# Fitting an antibody to the strands and loop of a DUF2591 protein

How does an antibody grip a surface that mixes oily side chains, aromatic rings, charges and exposed backbone? The nonpolar groups need close packing, while any polar group buried beside them needs a partner to replace water. A DUF2591 domain-containing protein from Paraburkholderia poses this problem at a site made of strands and a short loop.

Target sequence: MNVVELTGADLDYWVARAEGYDAEVIAMHGWRYCRIDVPYHGYQVYEPTQNEMLAARIMQKHFYTVGPAPLEDQNEHGGALRVWMAEAQMNPGFHGLCKADSPWVAICRLRVAEAFWGR

Starting antibody Fv: VH: QVQLQQSGPELVKPGASVKISCKASGYTFTNYPISWVKQRPGEGPEWIGRIRPSNGDTSSTGKFKDKATLTADKSSNTAYIHLSSLTSEDSAVYFCARLDPLTFEDYWGQGTTLTVSS VL: DIQMTQSPASLSASVGEAVTITCRLSENVGIEFAWYQQKQGKSPQLLVYRASNLAEGVPSRFSGSGSGTQFSLKINSLQPEDFGTYYCQHSDDKTVTFGGGTKLEIK

Predicted complex (target, then binder):
């Protein structure tokens, strides 16, 4: 699994797996999405890559640092400020960093990298 | 209870534009895409496209990309289809639908009849 | 573009008979395939999803089968409430396509 290539519903799925949910990707009606089966509450759409509240809860639960990437990373995109960075510095045994054009995607990639580190 | 309530019938002249509404209730509007479907008399349904109310993202067939514009208003839980440069070929019933990816149950609006007449 | 050919276009059958409706596709579409029933003046209603799963509330006399390029809907022991028009539907993460329909009339 190459975390830097994960996007959309596939990334949502692996975040769901990282968080311990029973998850499935569904492709239907012009859409591709991840759903989770929550005991006693049923199926729910799970999209932390696009749901800022879910992404923020992941960041808080796992104590990630999230912010704009350094200027040198922004210069690779013509100087536009578009690159975000997430870091896991408080977890013993894992020191990882992920970048994306969205803070929510950066958080999600980091969560998957942390959960499945060494695989 | 999930309901999709569409605006009433429309009678318009060729070349005009029309906007059809679809008001959602009974669920969290931003959690599900809304699809739009065209059906001319005696013909099968034809999918126009869908919109995600959460971020305004749309997908549609190429046939409708210059004909239909899909929007959503999160504050009123209402999705819209805007049809432009109308011709008699646009006369049809237009449905909105929320396809339920969790239970595989569809919820359809009652349909809006559009008549384009000179 | 994926072409769908639904057959027959119309069908007349008696209560208690079995009928089969078929859709053929120009390309392999996997299993994201559905069947809809539409009564005159009403919106379409889902009968079968993912080729073979019955939607909630659909009687067991309906069954779907197939994969890839050919799919079928079978109705065993037709009932008076089964008349109407039936549509196959393929969908993926980008598009939704409906078949041309089969009008089922019950004698």
């Amino acid at each position: 699994m190459n975390v830097v290539e994960l996007t959309g519903a596939d990334l949502d799925y692996w975040v769901a797996r990282a968080e311990g949910y029973d998850a499935e990707v569904i492709a239907m009606h012009g859409w591709r999405y991840c759903r989770i089966d929550v005991p006693y509450h049923g199926y729910q759409v799970y999209e932390p890559t696009q749901n800022e509240m879910l992404a923020a809860r992941i960041m808080q639960k796992h104590f990630y640092t999230v912010g704009p990437a350094p200027l040198e990373d922004q210069n690779e995109h013509g100087g536009a400020l578009r690159v975000w960075m997430a870091e896991a510095q408080m977890n013993p045994g894992f020191h990882g960093l992920c970048k994306a054009d969205s803070p929510w995607v950066a958080i999600c990639r980091l969560r998957v990298a942390e959960a499945f580190w060494g695989r | 209870q999930v309901q999709l309530q569409q605006s009433g019938p429309e009678l318009v002249k060729p070349g005009a534009s029309v906007k059809i509404s679809c008001k959602a209730s009974g669920y969290t509007f931003t959690n599900y895409p809304i699809s739009w479907v065209k059906q001319r008399p005696g013909e099968g349904p034809e999918w126009i496209g869908r919109i995600r109310p959460s971020n305004g993202d749309t997908s549609s067939t190429g046939k409708f990309k210059d004909k239909a514009t899909l929007t959503a208003d999160k504050s009123s839980n209402t999705a819209y289809i805007h049809l432009s440069s109308l011709t008699s070929e646009d006369s049809a019933v237009y449905f909105c639908a929320r396809l339920d990816p969790l239970t595989f149950e569809d919820y359809w609006g009652q349909g809006t009849t559009l008549t384009v007449s000179s | 573009d994926i072409q769908m050919t639904q057959s027959p276009a119309s069908l007349s059958a008696s209560v208690g008979e079995a009928v089969t409706i078929t859709c053929r596709l120009s390309e392999n579409v996997g299993i994201e395939f559905a069947w809809y029933q539409q009564k005159q003046g009403k919106s379409p209603q889902l009968l079968v999803y993912r080729a073979s799963n019955l939607a909630e509330g659909v009687p067991s006399r309906f069954s779907g089968s197939g994969s890839g390029t050919q799919f079928s809907l079978k109705i065993n022991s037709l009932q008076p409430e089964d008349f109407g028009t039936y549509y196959c539907q393929h969908s993926d993460d980008k598009t939704v396509t409906f078949g041309g329909g089969t009008k089922l009339e019950i004698k």

All structures and effects here are computed predictions, not measurements. H: and L: mark the antibody's heavy and light chains, each numbered sequentially, and residues without a prefix belong to the target. Each candidate is made from the current lead, the best design so far, and compared with it.

## The loop and its flanks

L:Asp93, in CDR-L3, packs against Arg32. What follows from mutating L:aspartate 93 to asparagine? The predicted effect is negative, and the lead stands. No reliable binding pose emerges. Asparagine keeps the shape but removes the charge, so attraction to the arginine may matter.

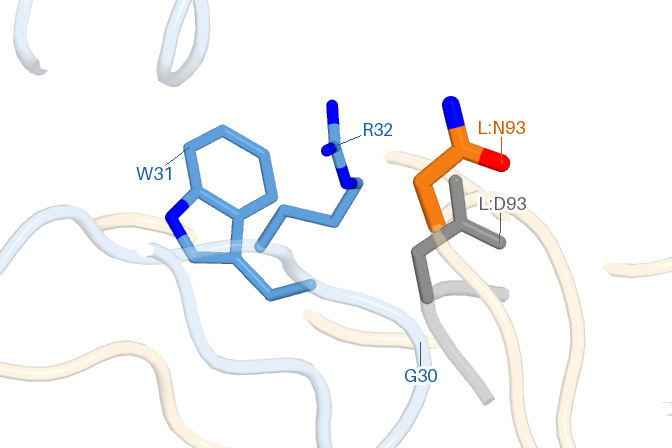
L:Asp93 to asparagine near Gly30, Trp31 and Arg32, with the old side chain gray, the new one orange and target residues blue. The close-ups each come from a single predicted structure, whose polar contacts are dashed; a bond that most other predictions lack is treated as absent in the text.

H:Asp106, in CDR-H3, only grazes His29. How does H:aspartate 106 to glutamate fare? It is predicted to stabilize the complex and becomes the current lead. Glutamate carries the same charge one carbon farther out, yet it too only grazes His29, so the contacts leave the gain unexplained.

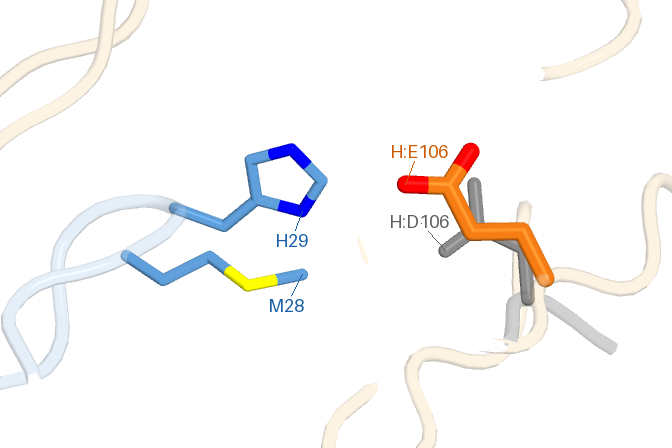
H:Asp106 to glutamate, with Met28 and His29.

H:Arg52, in CDR-H2, lies against Trp31 and forms a salt bridge with Glu47. What does H:arginine 52 to tryptophan do? The candidate is inferior by the score and is set aside. Tryptophan still packs on Trp31 but cannot pair with Glu47, a likely cost in this lead.

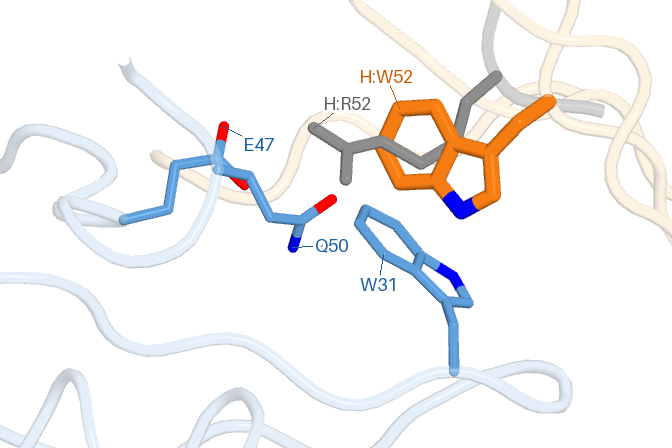
H:Arg52 to tryptophan, with Trp31, Glu47 and Gln50.

H:Phe104, in CDR-H3, rests on Ile26 and Met28. What about H:phenylalanine 104 to lysine? This mutation is predicted to destabilize the complex severely and is dropped. The model finds no dependable pose. A charged amine probably suits this oily patch poorly, especially with Arg35 nearby.

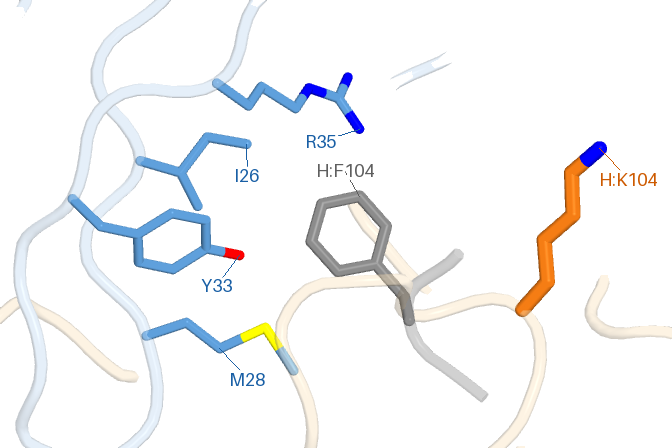
H:Phe104 to lysine, laid onto the earlier design's pose, with Ile26, Met28, Tyr33 and Arg35.

L:Gln89, in CDR-L3, hydrogen-bonds to His29. What is the effect of L:glutamine 89 to threonine? The predicted effect is negative, so glutamine stays. Threonine makes no steady target contact, presumably being too short to reach the histidine. L:Glu32 and L:Arg50 gain packing on Ile26, apparently too little to compensate.

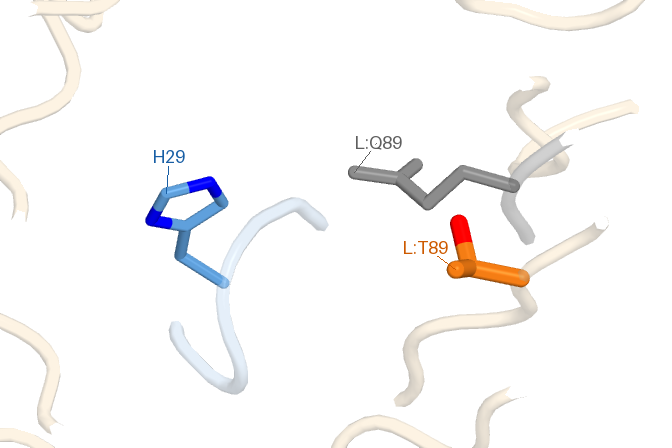
L:Gln89 to threonine, with His29.

## The heavy-chain loop across the strands

In CDR-H3, H:Pro101 packs on Trp31, Tyr33 and Val45, and its backbone hydrogen-bonds to Tyr33. H:Leu102 packs on Tyr43, Gln44 and Val45, with a backbone bond to Arg35. What happens when H:proline 101 to serine joins H:leucine 102 to valine? The pair is inferior by the score, and neither is kept.

Serine retains the backbone bond, adds another hydrogen bond to Tyr33 and touches Met28, but loses proline's packing. Valine keeps leucine's packing partners and adds Tyr33, which also replaces Arg35 as its backbone partner. Elsewhere, H:Leu99 gains a backbone bond to His29 and L:Asp93 meets Ala27. The lost proline packing may outweigh these additions, though the two mutations cannot be judged separately.

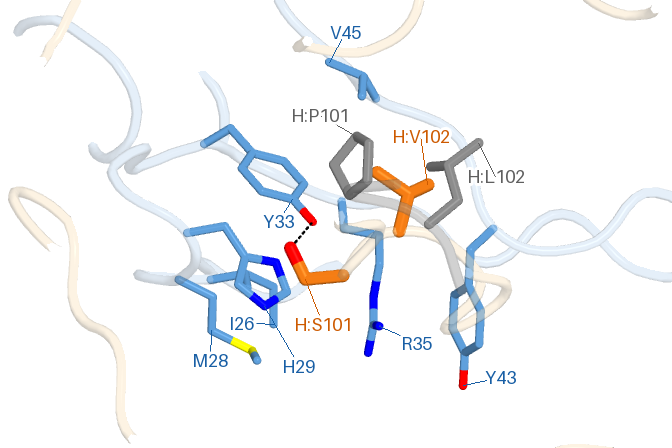
H:Pro101 to serine and H:Leu102 to valine, with Ile26, Met28, His29, Tyr33, Arg35, Tyr43 and Val45.

H:Leu99, in CDR-H3, packs on His29, while L:Lys94, in CDR-L3, brushes Gly30. How do H:leucine 99 to methionine and L:lysine 94 to arginine fare together? They are predicted to destabilize the complex, leaving the lead unchanged. Methionine reaches Met28 as well as His29, and arginine still only brushes Gly30. These contacts do not account for the decline.

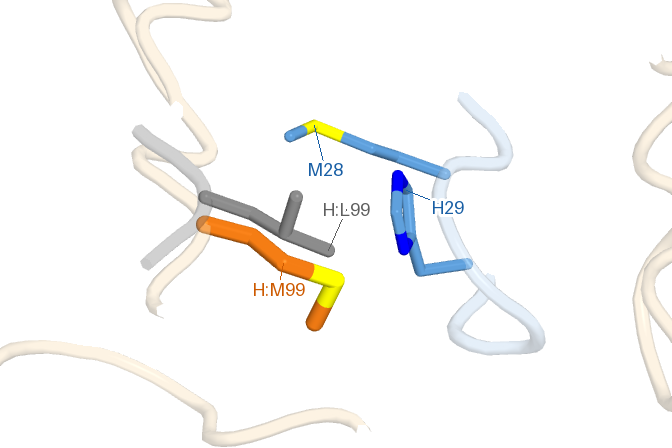
H:Leu99 to methionine, with Met28 and His29.

## The loop backbone and Trp31

L:Ser91, in CDR-L3, touches Met28 and hydrogen-bonds to the backbone of His29. What comes of L:serine 91 to valine? The predicted effect is strongly negative, and serine is retained. No convincing pose remains. Valine has no hydroxyl to offer the backbone, and its branch may crowd the loop.

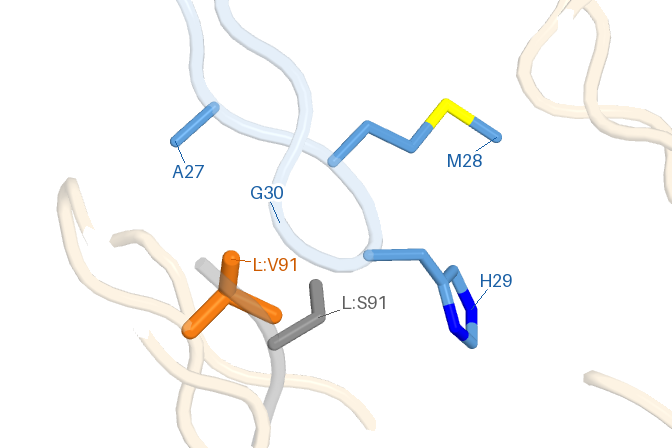
L:Ser91 to valine, with Ala27, Met28, His29 and Gly30.

H:Arg50, in CDR-H2, hydrogen-bonds to the Gly30 backbone and packs on Trp31, while H:Leu99 lies against His29. What if H:arginine 50 to glutamate accompanies H:leucine 99 to isoleucine? This candidate is far inferior by the score and is discarded. Its pose is uncertain. Glutamate cannot donate a hydrogen bond to a backbone carbonyl as arginine can, making the charge reversal a plausible cause, but isoleucine may contribute.

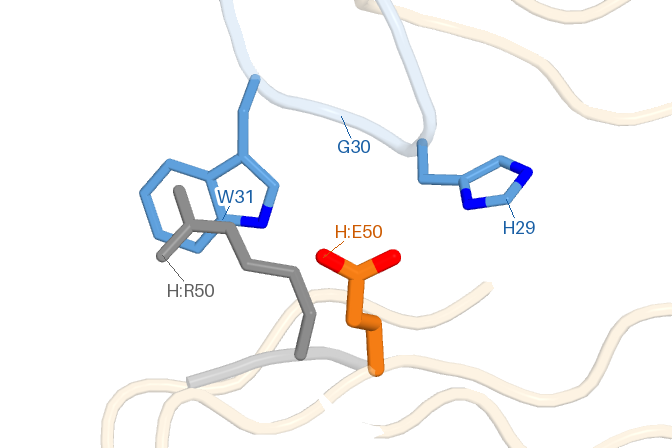
H:Arg50 to glutamate, with His29, Gly30 and Trp31.

L:Glu32, in CDR-L1, lightly touches Ile26 and Ala27, and L:Ser91 still contacts Met28 and the His29 backbone. How about L:glutamate 32 to leucine with L:serine 91 to tyrosine? The prediction is a large destabilization, so the lead holds. The complex has no trustworthy pose. As with valine, a larger residue may not fit the serine's place, although leucine's share is unknown.

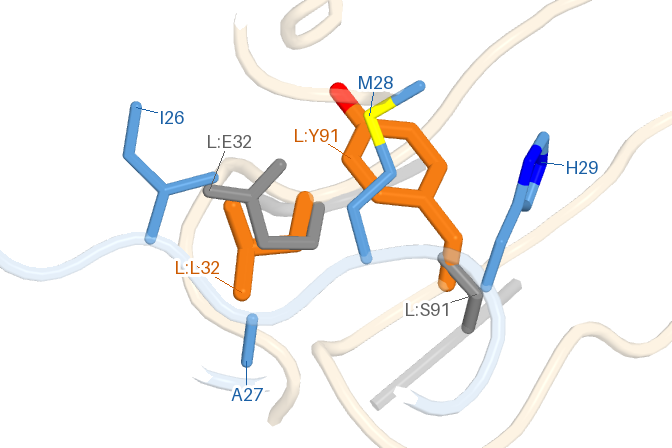
L:Glu32 to leucine and L:Ser91 to tyrosine, laid onto the earlier design's pose, with Ile26, Ala27, Met28 and His29.

H:Arg52 still contacts Trp31 and pairs with Glu47. What does H:arginine 52 to tyrosine bring? The predicted effect is sharply negative, and arginine stays. No pose is well supported. Like tryptophan, tyrosine lacks the charge for the salt bridge, though that does not explain why it fares worse.

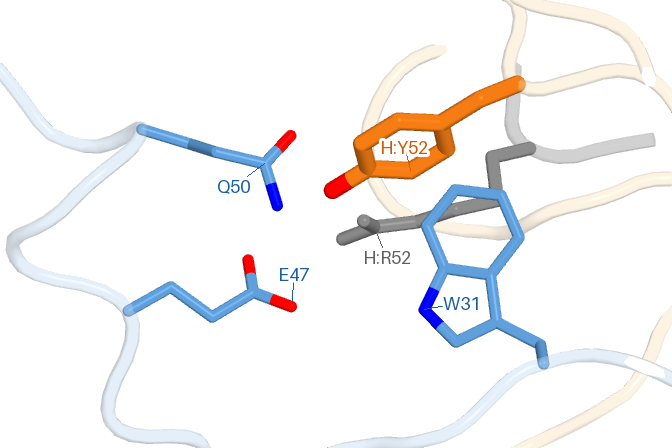
H:Arg52 to tyrosine, with Trp31, Glu47 and Gln50.

## Side-chain size along the strands

H:Phe104 covers Ile26 and Met28. What results from H:phenylalanine 104 to valine? Superior by the score, this candidate becomes the current lead. Valine packs only on Ile26, but H:Glu106 now packs on His29, and L:Glu32 gains packing and a salt bridge with Arg32. An approach between the like charges of L:Arg50 and Arg35 disappears, as do the H:Arg52 salt bridge to Glu47 and the H:Leu102 contact with Val45. A smaller side chain that stays nonpolar, unlike lysine, may let the antibody settle more favorably.

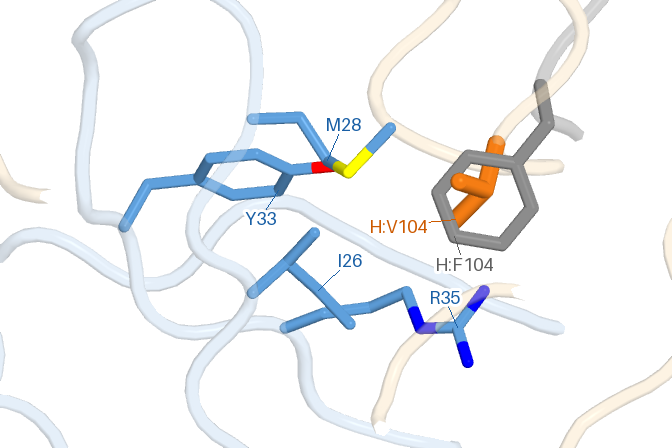
H:Phe104 to valine, with Ile26, Met28, Tyr33 and Arg35.

H:Leu102 now packs on Tyr43 and Gln44 and bonds through its backbone to Arg35. How does H:leucine 102 to threonine compare? The two are about level by the score, and leucine is kept. Threonine loses Gln44 but preserves the Tyr43 contact and the backbone bond, which may be the parts that matter.

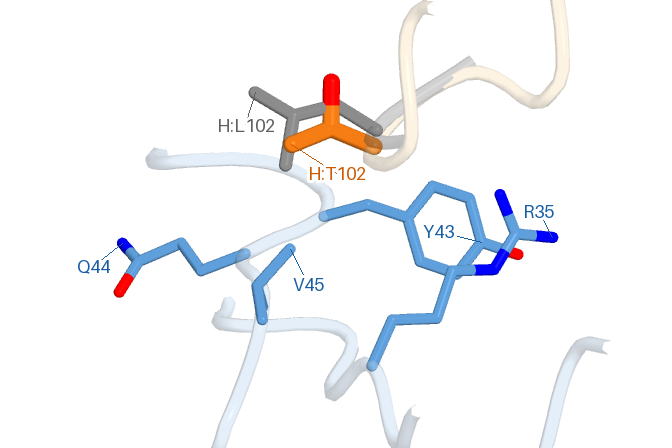
H:Leu102 to threonine, with Arg35, Tyr43, Gln44 and Val45.

In the current lead, H:Arg52 packs on Trp31, and H:Leu99 touches Met28, His29 and Tyr33. What is the effect of H:arginine 52 to tryptophan with H:leucine 99 to phenylalanine? The pair is predicted to stabilize the complex, and both mutations carry forward.

Tryptophan keeps the Trp31 contact, and phenylalanine adds Trp31 to leucine's partners. H:Pro33 loses its packing on Trp31, and H:Ser35 its packing on His29. The new rings plausibly suit this aromatic cluster, and tryptophan may cost less than before because the Glu47 salt bridge is already gone. Neither mutation can be credited alone.

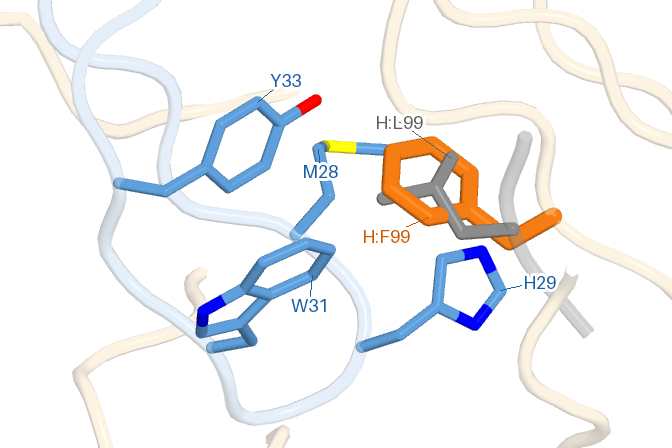
H:Leu99 to phenylalanine, with Met28, His29, Trp31 and Tyr33.

H:Pro101 packs on Trp31, Tyr33 and Val45 and bonds to Tyr33 through its backbone. What about H:proline 101 to isoleucine? The predicted effect is negative, so proline remains. Isoleucine keeps the Tyr33 and Val45 contacts but, like serine, loses Trp31. H:Phe99 also leaves Trp31, H:Arg50 loses its bond to the Gly30 backbone, and H:Glu106 stops packing on His29. Proline's rigid ring may hold CDR-H3 in a shape that supports its neighbors.

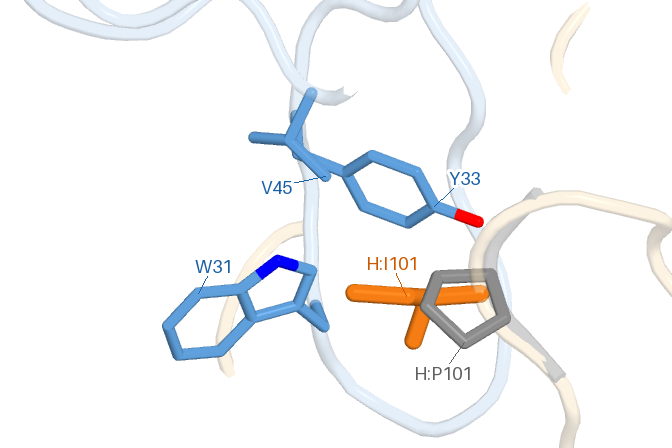
H:Pro101 to isoleucine, with Trp31, Tyr33 and Val45.

## The assembled interface

The best design carries H:Trp52, H:Phe99, H:Val104 and H:Glu106, with the light chain unchanged. It is far superior to the start by the score, and its interface is predicted with confidence.

Final antibody Fv: VH: QVQLQQSGPELVKPGASVKISCKASGYTFTNYPISWVKQRPGEGPEWIGRIWPSNGDTSSTGKFKDKATLTADKSSNTAYIHLSSLTSEDSAVYFCARFDPLTVEEYWGQGTTLTVSS VL: DIQMTQSPASLSASVGEAVTITCRLSENVGIEFAWYQQKQGKSPQLLVYRASNLAEGVPSRFSGSGSGTQFSLKINSLQPEDFGTYYCQHSDDKTVTFGGGTKLEIK

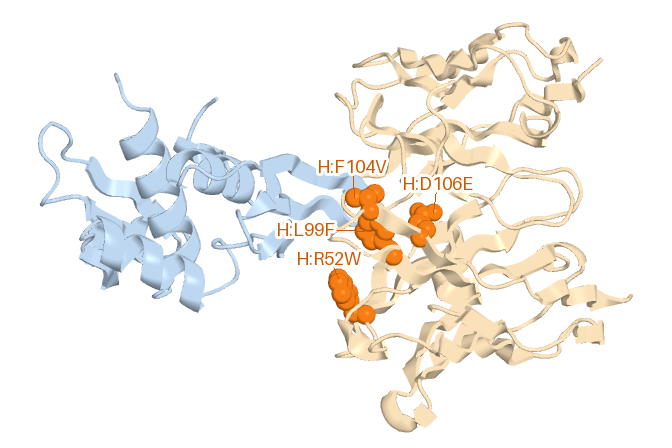
The whole final complex, with the target pale blue, the antibody pale orange and side chains that differ from the start as orange spheres.

## What this target wants

Around the His29–Gly30 loop, the predictions favor hydrogen-bonding partners: H:Arg50 and a small L:Ser91 for the backbone, and H:Glu106 and L:Gln89 near the histidine. Around Trp31 and Tyr33 they favor rings, with H:Pro101 retained and H:Trp52 and H:Phe99 introduced together. Ile26 suits a compact nonpolar residue such as H:Val104, and Arg32 suits acidic neighbors, L:Asp93 and L:Glu32. H:Leu102 is more forgiving, accepting threonine with its backbone bond intact.

The predictions argue against lysine on the Ile26–Met28 patch, bulk in place of L:Ser91, neutralizing L:Asp93 or replacing H:Pro101. Reversing the charge of H:Arg50 looks risky, and so does exchanging H:Arg52 for an aromatic residue while it still pairs with Glu47.